# Minibinder variants against an Enterobacterales diguanylate cyclase

Target, diguanylate cyclase from Enterobacterales: MKDNSACSSSALLFLDGDNFKYINDTWGHAAGELVLIEVAKRLAEFAGNRYQTYRLGGDEFAMVLYGVHSEYEVQRICAALSQLFNRPFELHNGQRITISLSIVFALT

Starting binder: PPPAEGDIGYVANLSSERLRRLYRRAERLLEIIDRELPGEEGERARAIVFRALRAIERRLAAQ

None of these binders was made or assayed, so every structure and binding outcome here is a prediction.

## The binder's strand and helices

The first variant changed I to L at positions 8 and 32, and predicted affinity decreased. On the binder's strand, I8 had rested against target C78, A79 and F105, whereas leucine reached Q75 and C78. In helix 1, residue 32 traded target L56 for Y54. Binder V11 also lost its packing on target F105. Side-chain shape apparently mattered even at equal size, though either mutation could have been responsible. The starting design remained the parent sequence.

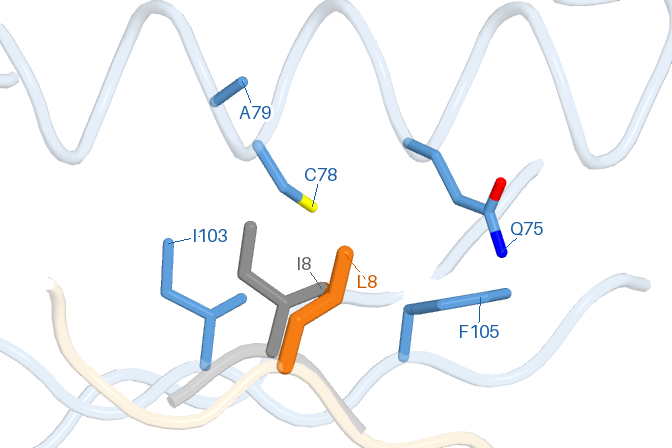
I to L at position 8 near target Q75, C78, A79 and F105, with the old side chain gray, the new one orange and target residues blue. These views use one predicted model apiece and draw its polar contacts as dashes; a bond that most other predictions lack is treated as absent in the text.

Changing E to H at position 5 and A to F at position 45 gave a variant that underperformed in silico and was dropped. Loop residue 5 only grazed the target in either form. In helix 2, F45 settled against target Q52 and Y66, but binder E41 lost its hydrogen bond to Q52 and binder I48 left target T108. The added bulk may have disturbed its neighbors.

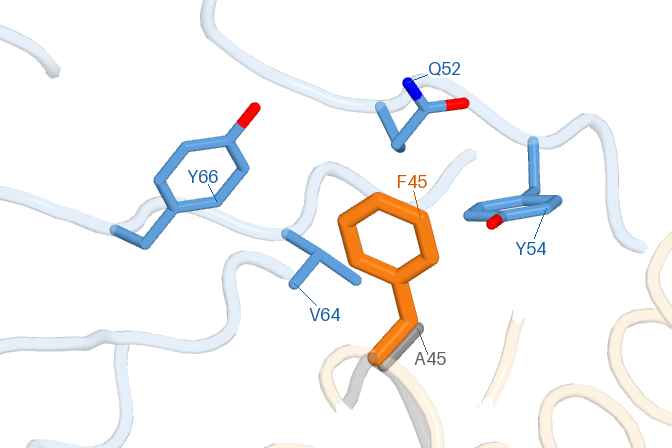
A to F at position 45, with target Q52, Y54, V64 and Y66.

With I to F at position 8, R to V at position 28 and V to W at position 49, the binder was expected to be far weaker. It adopted a different pose, with F8 on target V104, F105 and A106. Residue 28 exchanged a salt bridge to target E60 for packing on L56, and W49 had no stable contact where valine had met target L12. The aromatic rings may have been too large for the original fit, and the parent sequence stood.

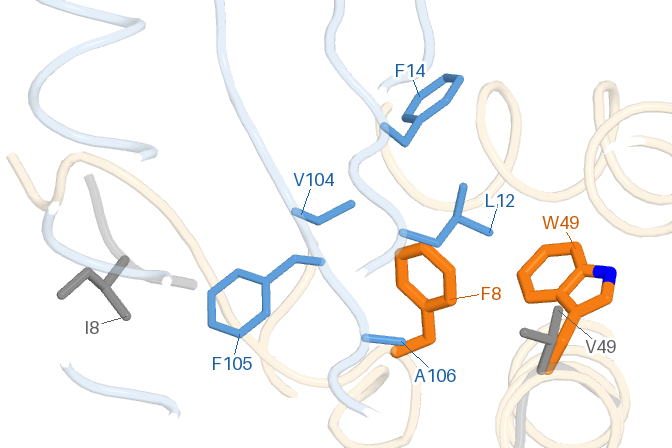
I to F at position 8 and V to W at position 49 near target L12, F14 and F105, with the old binder laid onto the new pose.

## The N-terminal loop and the polar contacts

Mutating P to N at position 1 and A to Y at position 4 left predicted affinity about the same, and neither was kept. Residue 1 let go of target Y22, while residue 4 swapped a backbone hydrogen bond to target S100 for packing on N19. The tip of this loop seemed to contribute little.

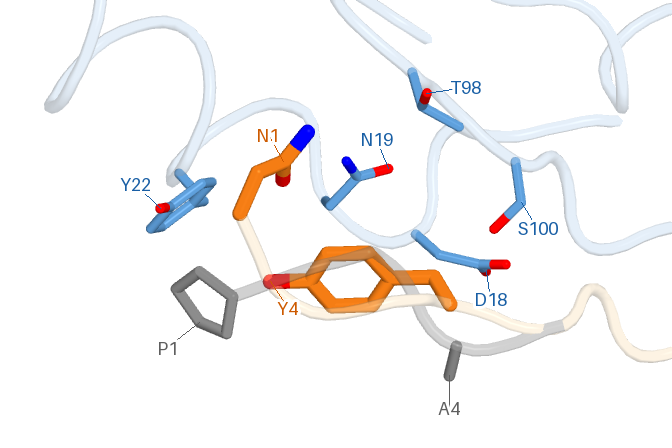
A to Y at position 4 and P to N at position 1, with target N19, Y22 and S100.

The next variant combined A to P at position 4, R to K at position 25 and R to S at position 51, and it tied with the parent sequence by the score. P4 lay against target N19. In helix 1, K25 kept the salt bridge to target D16 and the packing on F14, giving up E60 and adding L56. In helix 2, residue 51 lost its hydrogen bond to target S10 but stayed on T108. The lost polar contacts appeared dispensable or compensated, and the variant was set aside.

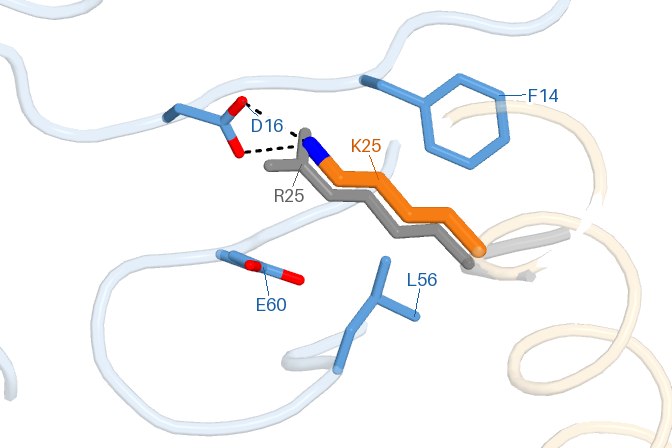
R to K at position 25, with target F14, D16, L56 and E60.

E to R at position 5 with E to D at position 41 made no appreciable difference in silico, so the parent sequence stayed. Residue 5 still only brushed target D18 and S100 despite its reversed charge. The shorter D41 lost the hydrogen bond to target Q52, suggesting that this bond was worth little.

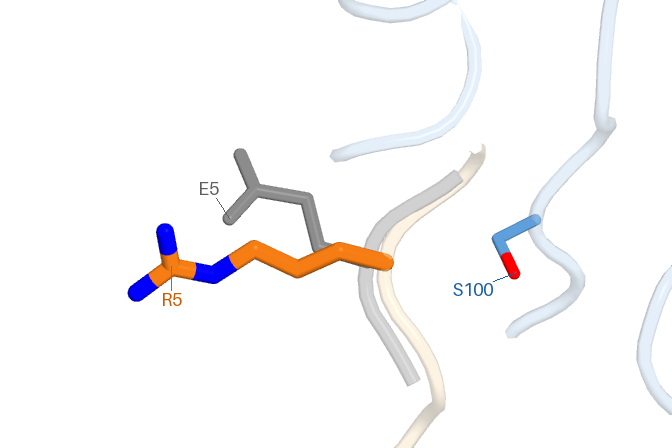
E to R at position 5, with target S100.

## The strand edge and the face around target L12

Predicted affinity fell sharply with I to N at position 8 and A to M at position 26, and both were discarded. Polar N8 left the hydrophobic patch of target C78, A79 and F105 and merely grazed S102. M26 reached target L12 as well as F14, while binder A52 lost L12. Either the loss of the strand's hydrophobic anchor or crowding between the helices could explain the result.

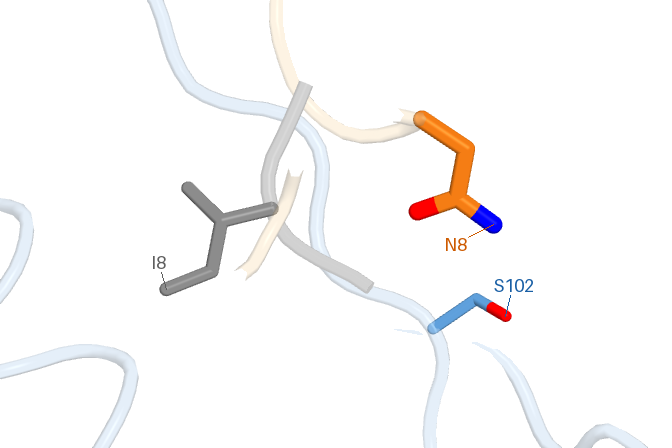
I to N at position 8 near target S102, with the old binder laid onto the new pose.

A variant with V to G at position 49 and A to Q at position 52 was far inferior by the score and was not kept. Both helix 2 residues had rested on target L12, and the variant could not be placed reliably on the target. Glycine removes packing and tends to destabilize helices, while glutamine puts a longer, polar group on a nonpolar surface. Either might have undone the fit.

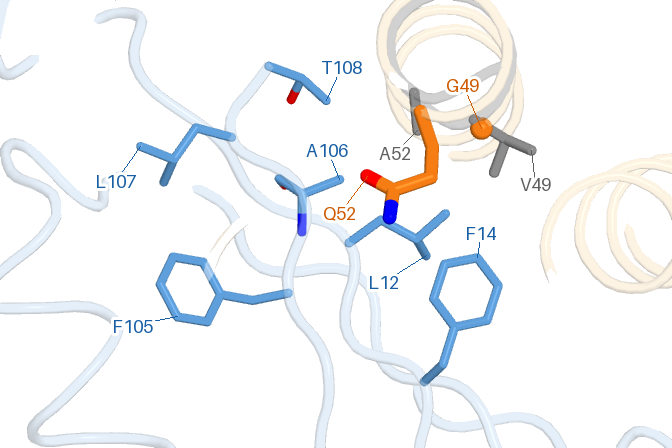
A to Q at position 52 and V to G at position 49 near target L12 and F14, with the variant laid onto the earlier design's pose.

D to G at position 7 together with A to P at position 45 increased predicted affinity, and this variant became the parent sequence. G7, just before the strand, kept its backbone pairing with target I103 but lost the hydrogen bond to S102. P45 only skimmed the target around Q52 and Y66, and binder E41 lost Q52. These contacts did not explain the gain; a change in backbone preferences at either site was one possibility.

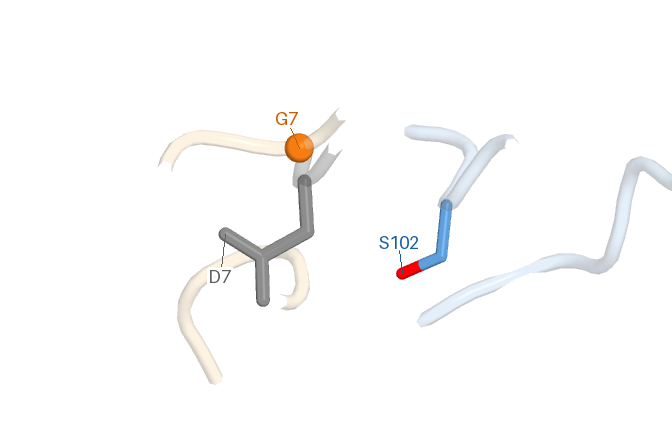
D to G at position 7, with target S102.

## The strand and the first helix

The new parent sequence was matched in silico by a variant with A to P at position 4, Y to V at position 10 and E to R at position 17, which was not adopted. P4 again met target N19, and residue 17 stayed clear of the target. On the strand, V10 kept target F105 but lost E71 and L107, so the tyrosine's longer reach seemed optional.

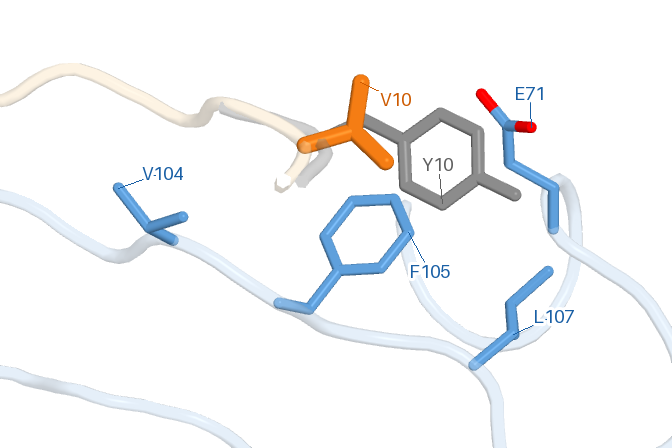
Y to V at position 10, with target E71, F105 and L107.

L to A at position 22, R to K at position 25 and R to A at position 59 produced a binder expected to be stronger, and all three were carried forward. A22 kept target F14 but no longer reached V104. K25 retained target F14, L56 and the D16 salt bridge while releasing E60. Residue 59 made no stable contact before or after. The mutated residues gained no contacts, so the cause was unclear, and no single mutation could be credited.

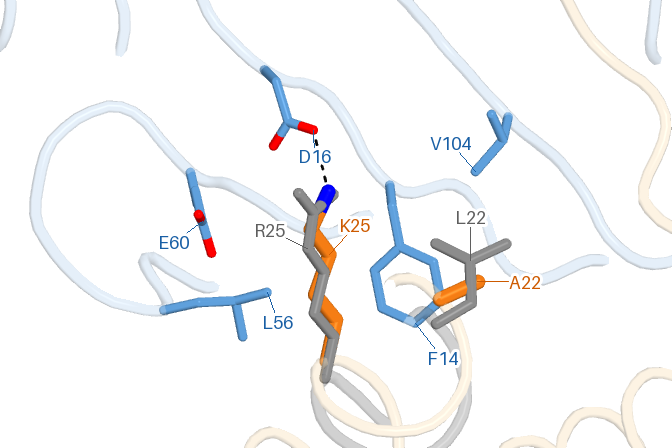
R to K at position 25 and L to A at position 22, with target F14, D16, E60 and V104.

The variant with G to D at position 9 and A to K at position 52 underperformed heavily in silico and was dropped. No reliable complex was predicted. G9 had paired through its backbone with target I103 and F105, and A52 had sat against target L12. Both sites probably had little room for a larger, charged side chain, though their effects were not separated.

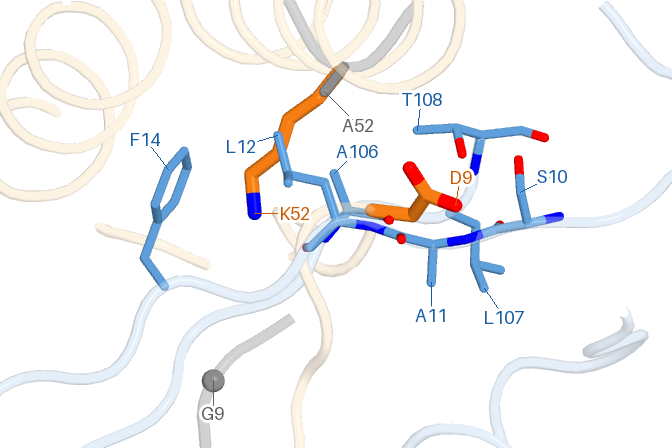
G to D at position 9 and A to K at position 52 near target L12, F14 and A106, with the variant laid onto the earlier design's pose.

After mutation of G to N at position 7, K to Y at position 25 and L to G at position 29, predicted affinity decreased steeply, and the parent sequence was retained. N7 preserved the pairing with target I103. Y25 packed broadly but replaced the salt bridge to target D16 with a hydrogen bond. L29 had covered target L12, Y54, L56 and A62, whereas glycine only grazed L56, and binder I33 lost target Y54. Emptying this central hydrophobic site was the likeliest cause.

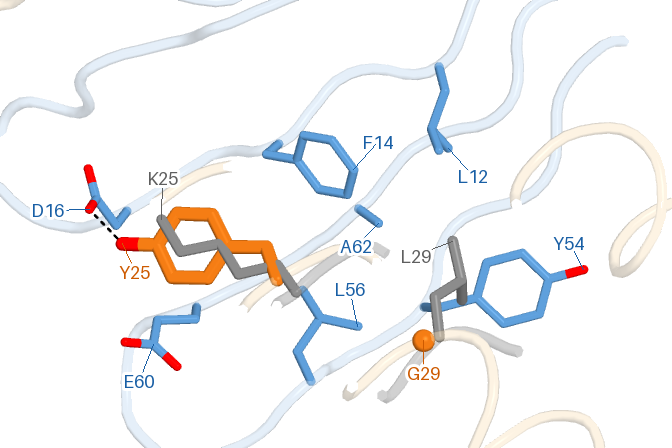
K to Y at position 25 and L to G at position 29, with target L12, D16, Y54, L56 and A62.

## The rim and center of the target's sheet

Y to H at position 10 and R to E at position 51 were neutral by the score and were not kept. H10 reproduced the tyrosine's contacts with target E71, F105 and L107, although binder V11 lost its packing on F105. E51 stayed on target T108 without the hydrogen bond to S10, which suggested that position 51 did not need a positive charge.

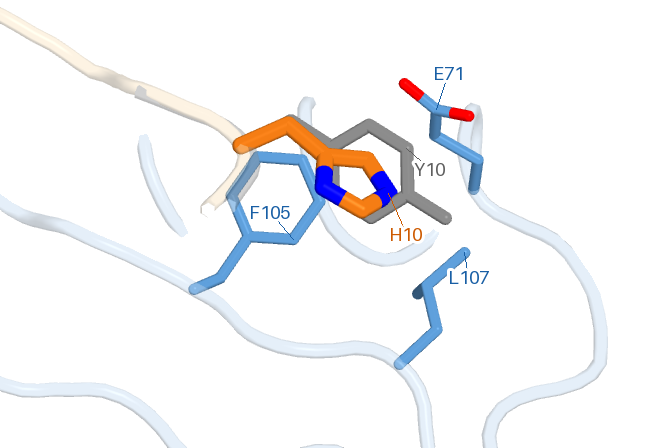
Y to H at position 10, with target E71, F105 and L107.

A weaker binder was expected from K to R at position 25, R to K at position 28 and L to I at position 29, so the parent sequence held. R25 regained the salt bridge to target E60, K28 hydrogen-bonded to the backbone of target L56, and I29 touched the same residues as leucine. Binder Y10 lost target E71, but the contacts gave no clear explanation. Isoleucine's branching close to the backbone may have suited the helix or its pocket less well.

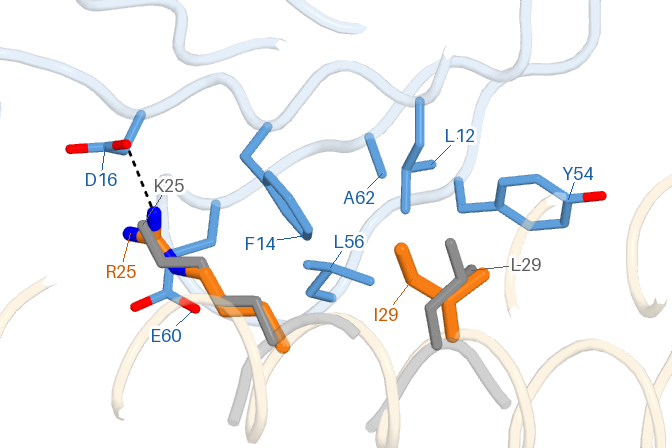
L to I at position 29 and K to R at position 25, with target L12, D16, Y54, L56 and E60.

Pairing L to I at position 29 with V to S at position 49 caused a large decrease in predicted affinity, and both were rejected. The original residues had converged on target L12 from the two helices, and the variant had no dependable pose. Because the preceding variant had still docked with I29, suspicion fell mainly on the small, polar serine.

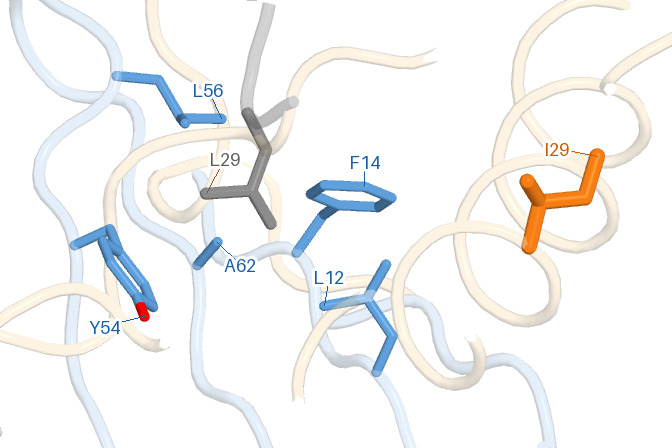
L to I at position 29 near target L12, Y54, L56 and A62, with the variant laid onto the earlier design's pose.

Predicted affinity barely moved with Y to S at position 10 and K to R at position 25, leaving the parent sequence in place. The binder's serine kept only target F105, and R25 again bridged to both target D16 and E60. Unless the effects canceled, both positions were tolerant, and arginine at 25 was unlikely to explain the earlier decrease seen alongside K28 and I29.

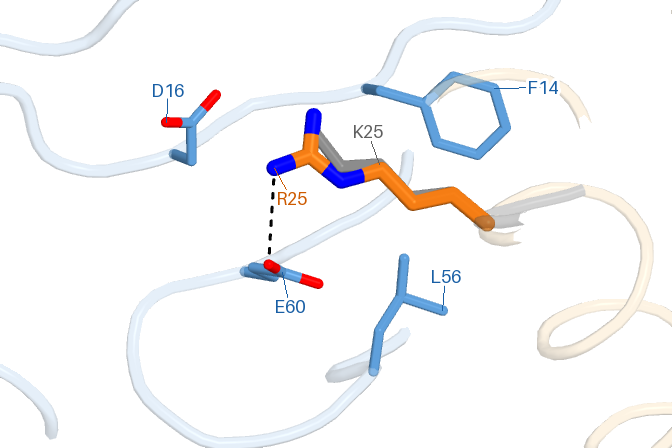
K to R at position 25, with target F14, D16, L56 and E60.

A variant carrying I to V at position 48 and R to A at position 51 performed on a par with the parent sequence in silico and was not adopted. V48 still packed against target S10, V64 and Y66 but fell short of T108. A51 kept T108 and lost the hydrogen bond to target S10. This side of helix 2 seemed to accept smaller side chains.

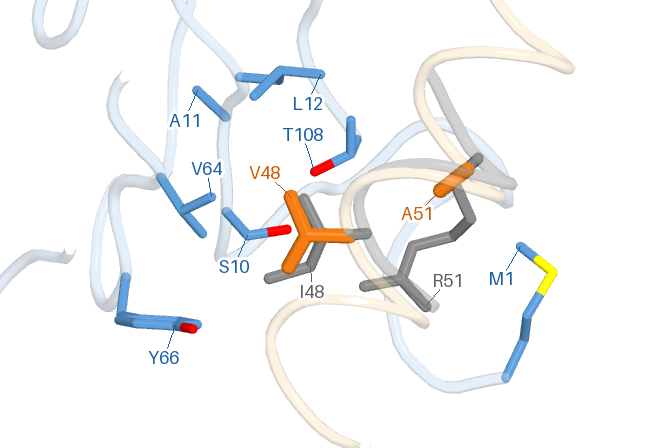
I to V at position 48 and R to A at position 51, with target S10, V64, Y66 and T108.

## The interface as a whole

The best design carried D to G at position 7, L to A at position 22, R to K at position 25, A to P at position 45 and R to A at position 59. It was far superior to the starting binder by the score, and its interface was predicted with confidence.

Final binder: PPPAEGGIGYVANLSSERLRRAYRKAERLLEIIDRELPGEEGERPRAIVFRALRAIERALAAQ

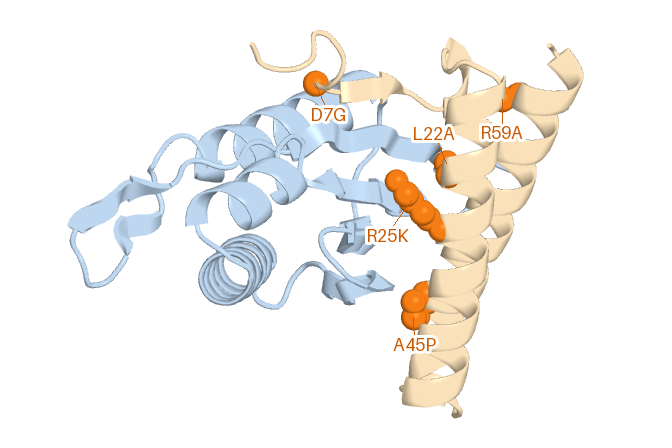
The whole final complex, with the target pale blue, the binder pale orange and side chains that differ from the start as orange spheres.

The predictions favored a binder that paired its backbone at positions 7, 9 and 11 with target I103 and F105, with isoleucine at 8 against target C78, A79 and F105, and glycine at 9. They also favored a close hydrophobic fit around target L12, supplied by leucine at binder position 29, valine at 49 and alanine at 52. Nearby, small residues at 22 and 26 suited target F14, and lysine or arginine at 25 supplied the salt bridge to target D16. Isoleucine or valine at 48 covered target V64 and Y66.

Binder positions 1, 4, 10 and 51 tolerated varied side chains, and extra contacts did not reliably raise predicted affinity. The changes to avoid, by these predictions, were bulky or polar replacements at 8, 9, 49 and 52, and glycine at 29 or 49. Even swaps between leucine and isoleucine at 8, 29 and 32 appeared only in variants expected to bind more weakly. Since every variant combined mutations, each of these preferences remained an inference.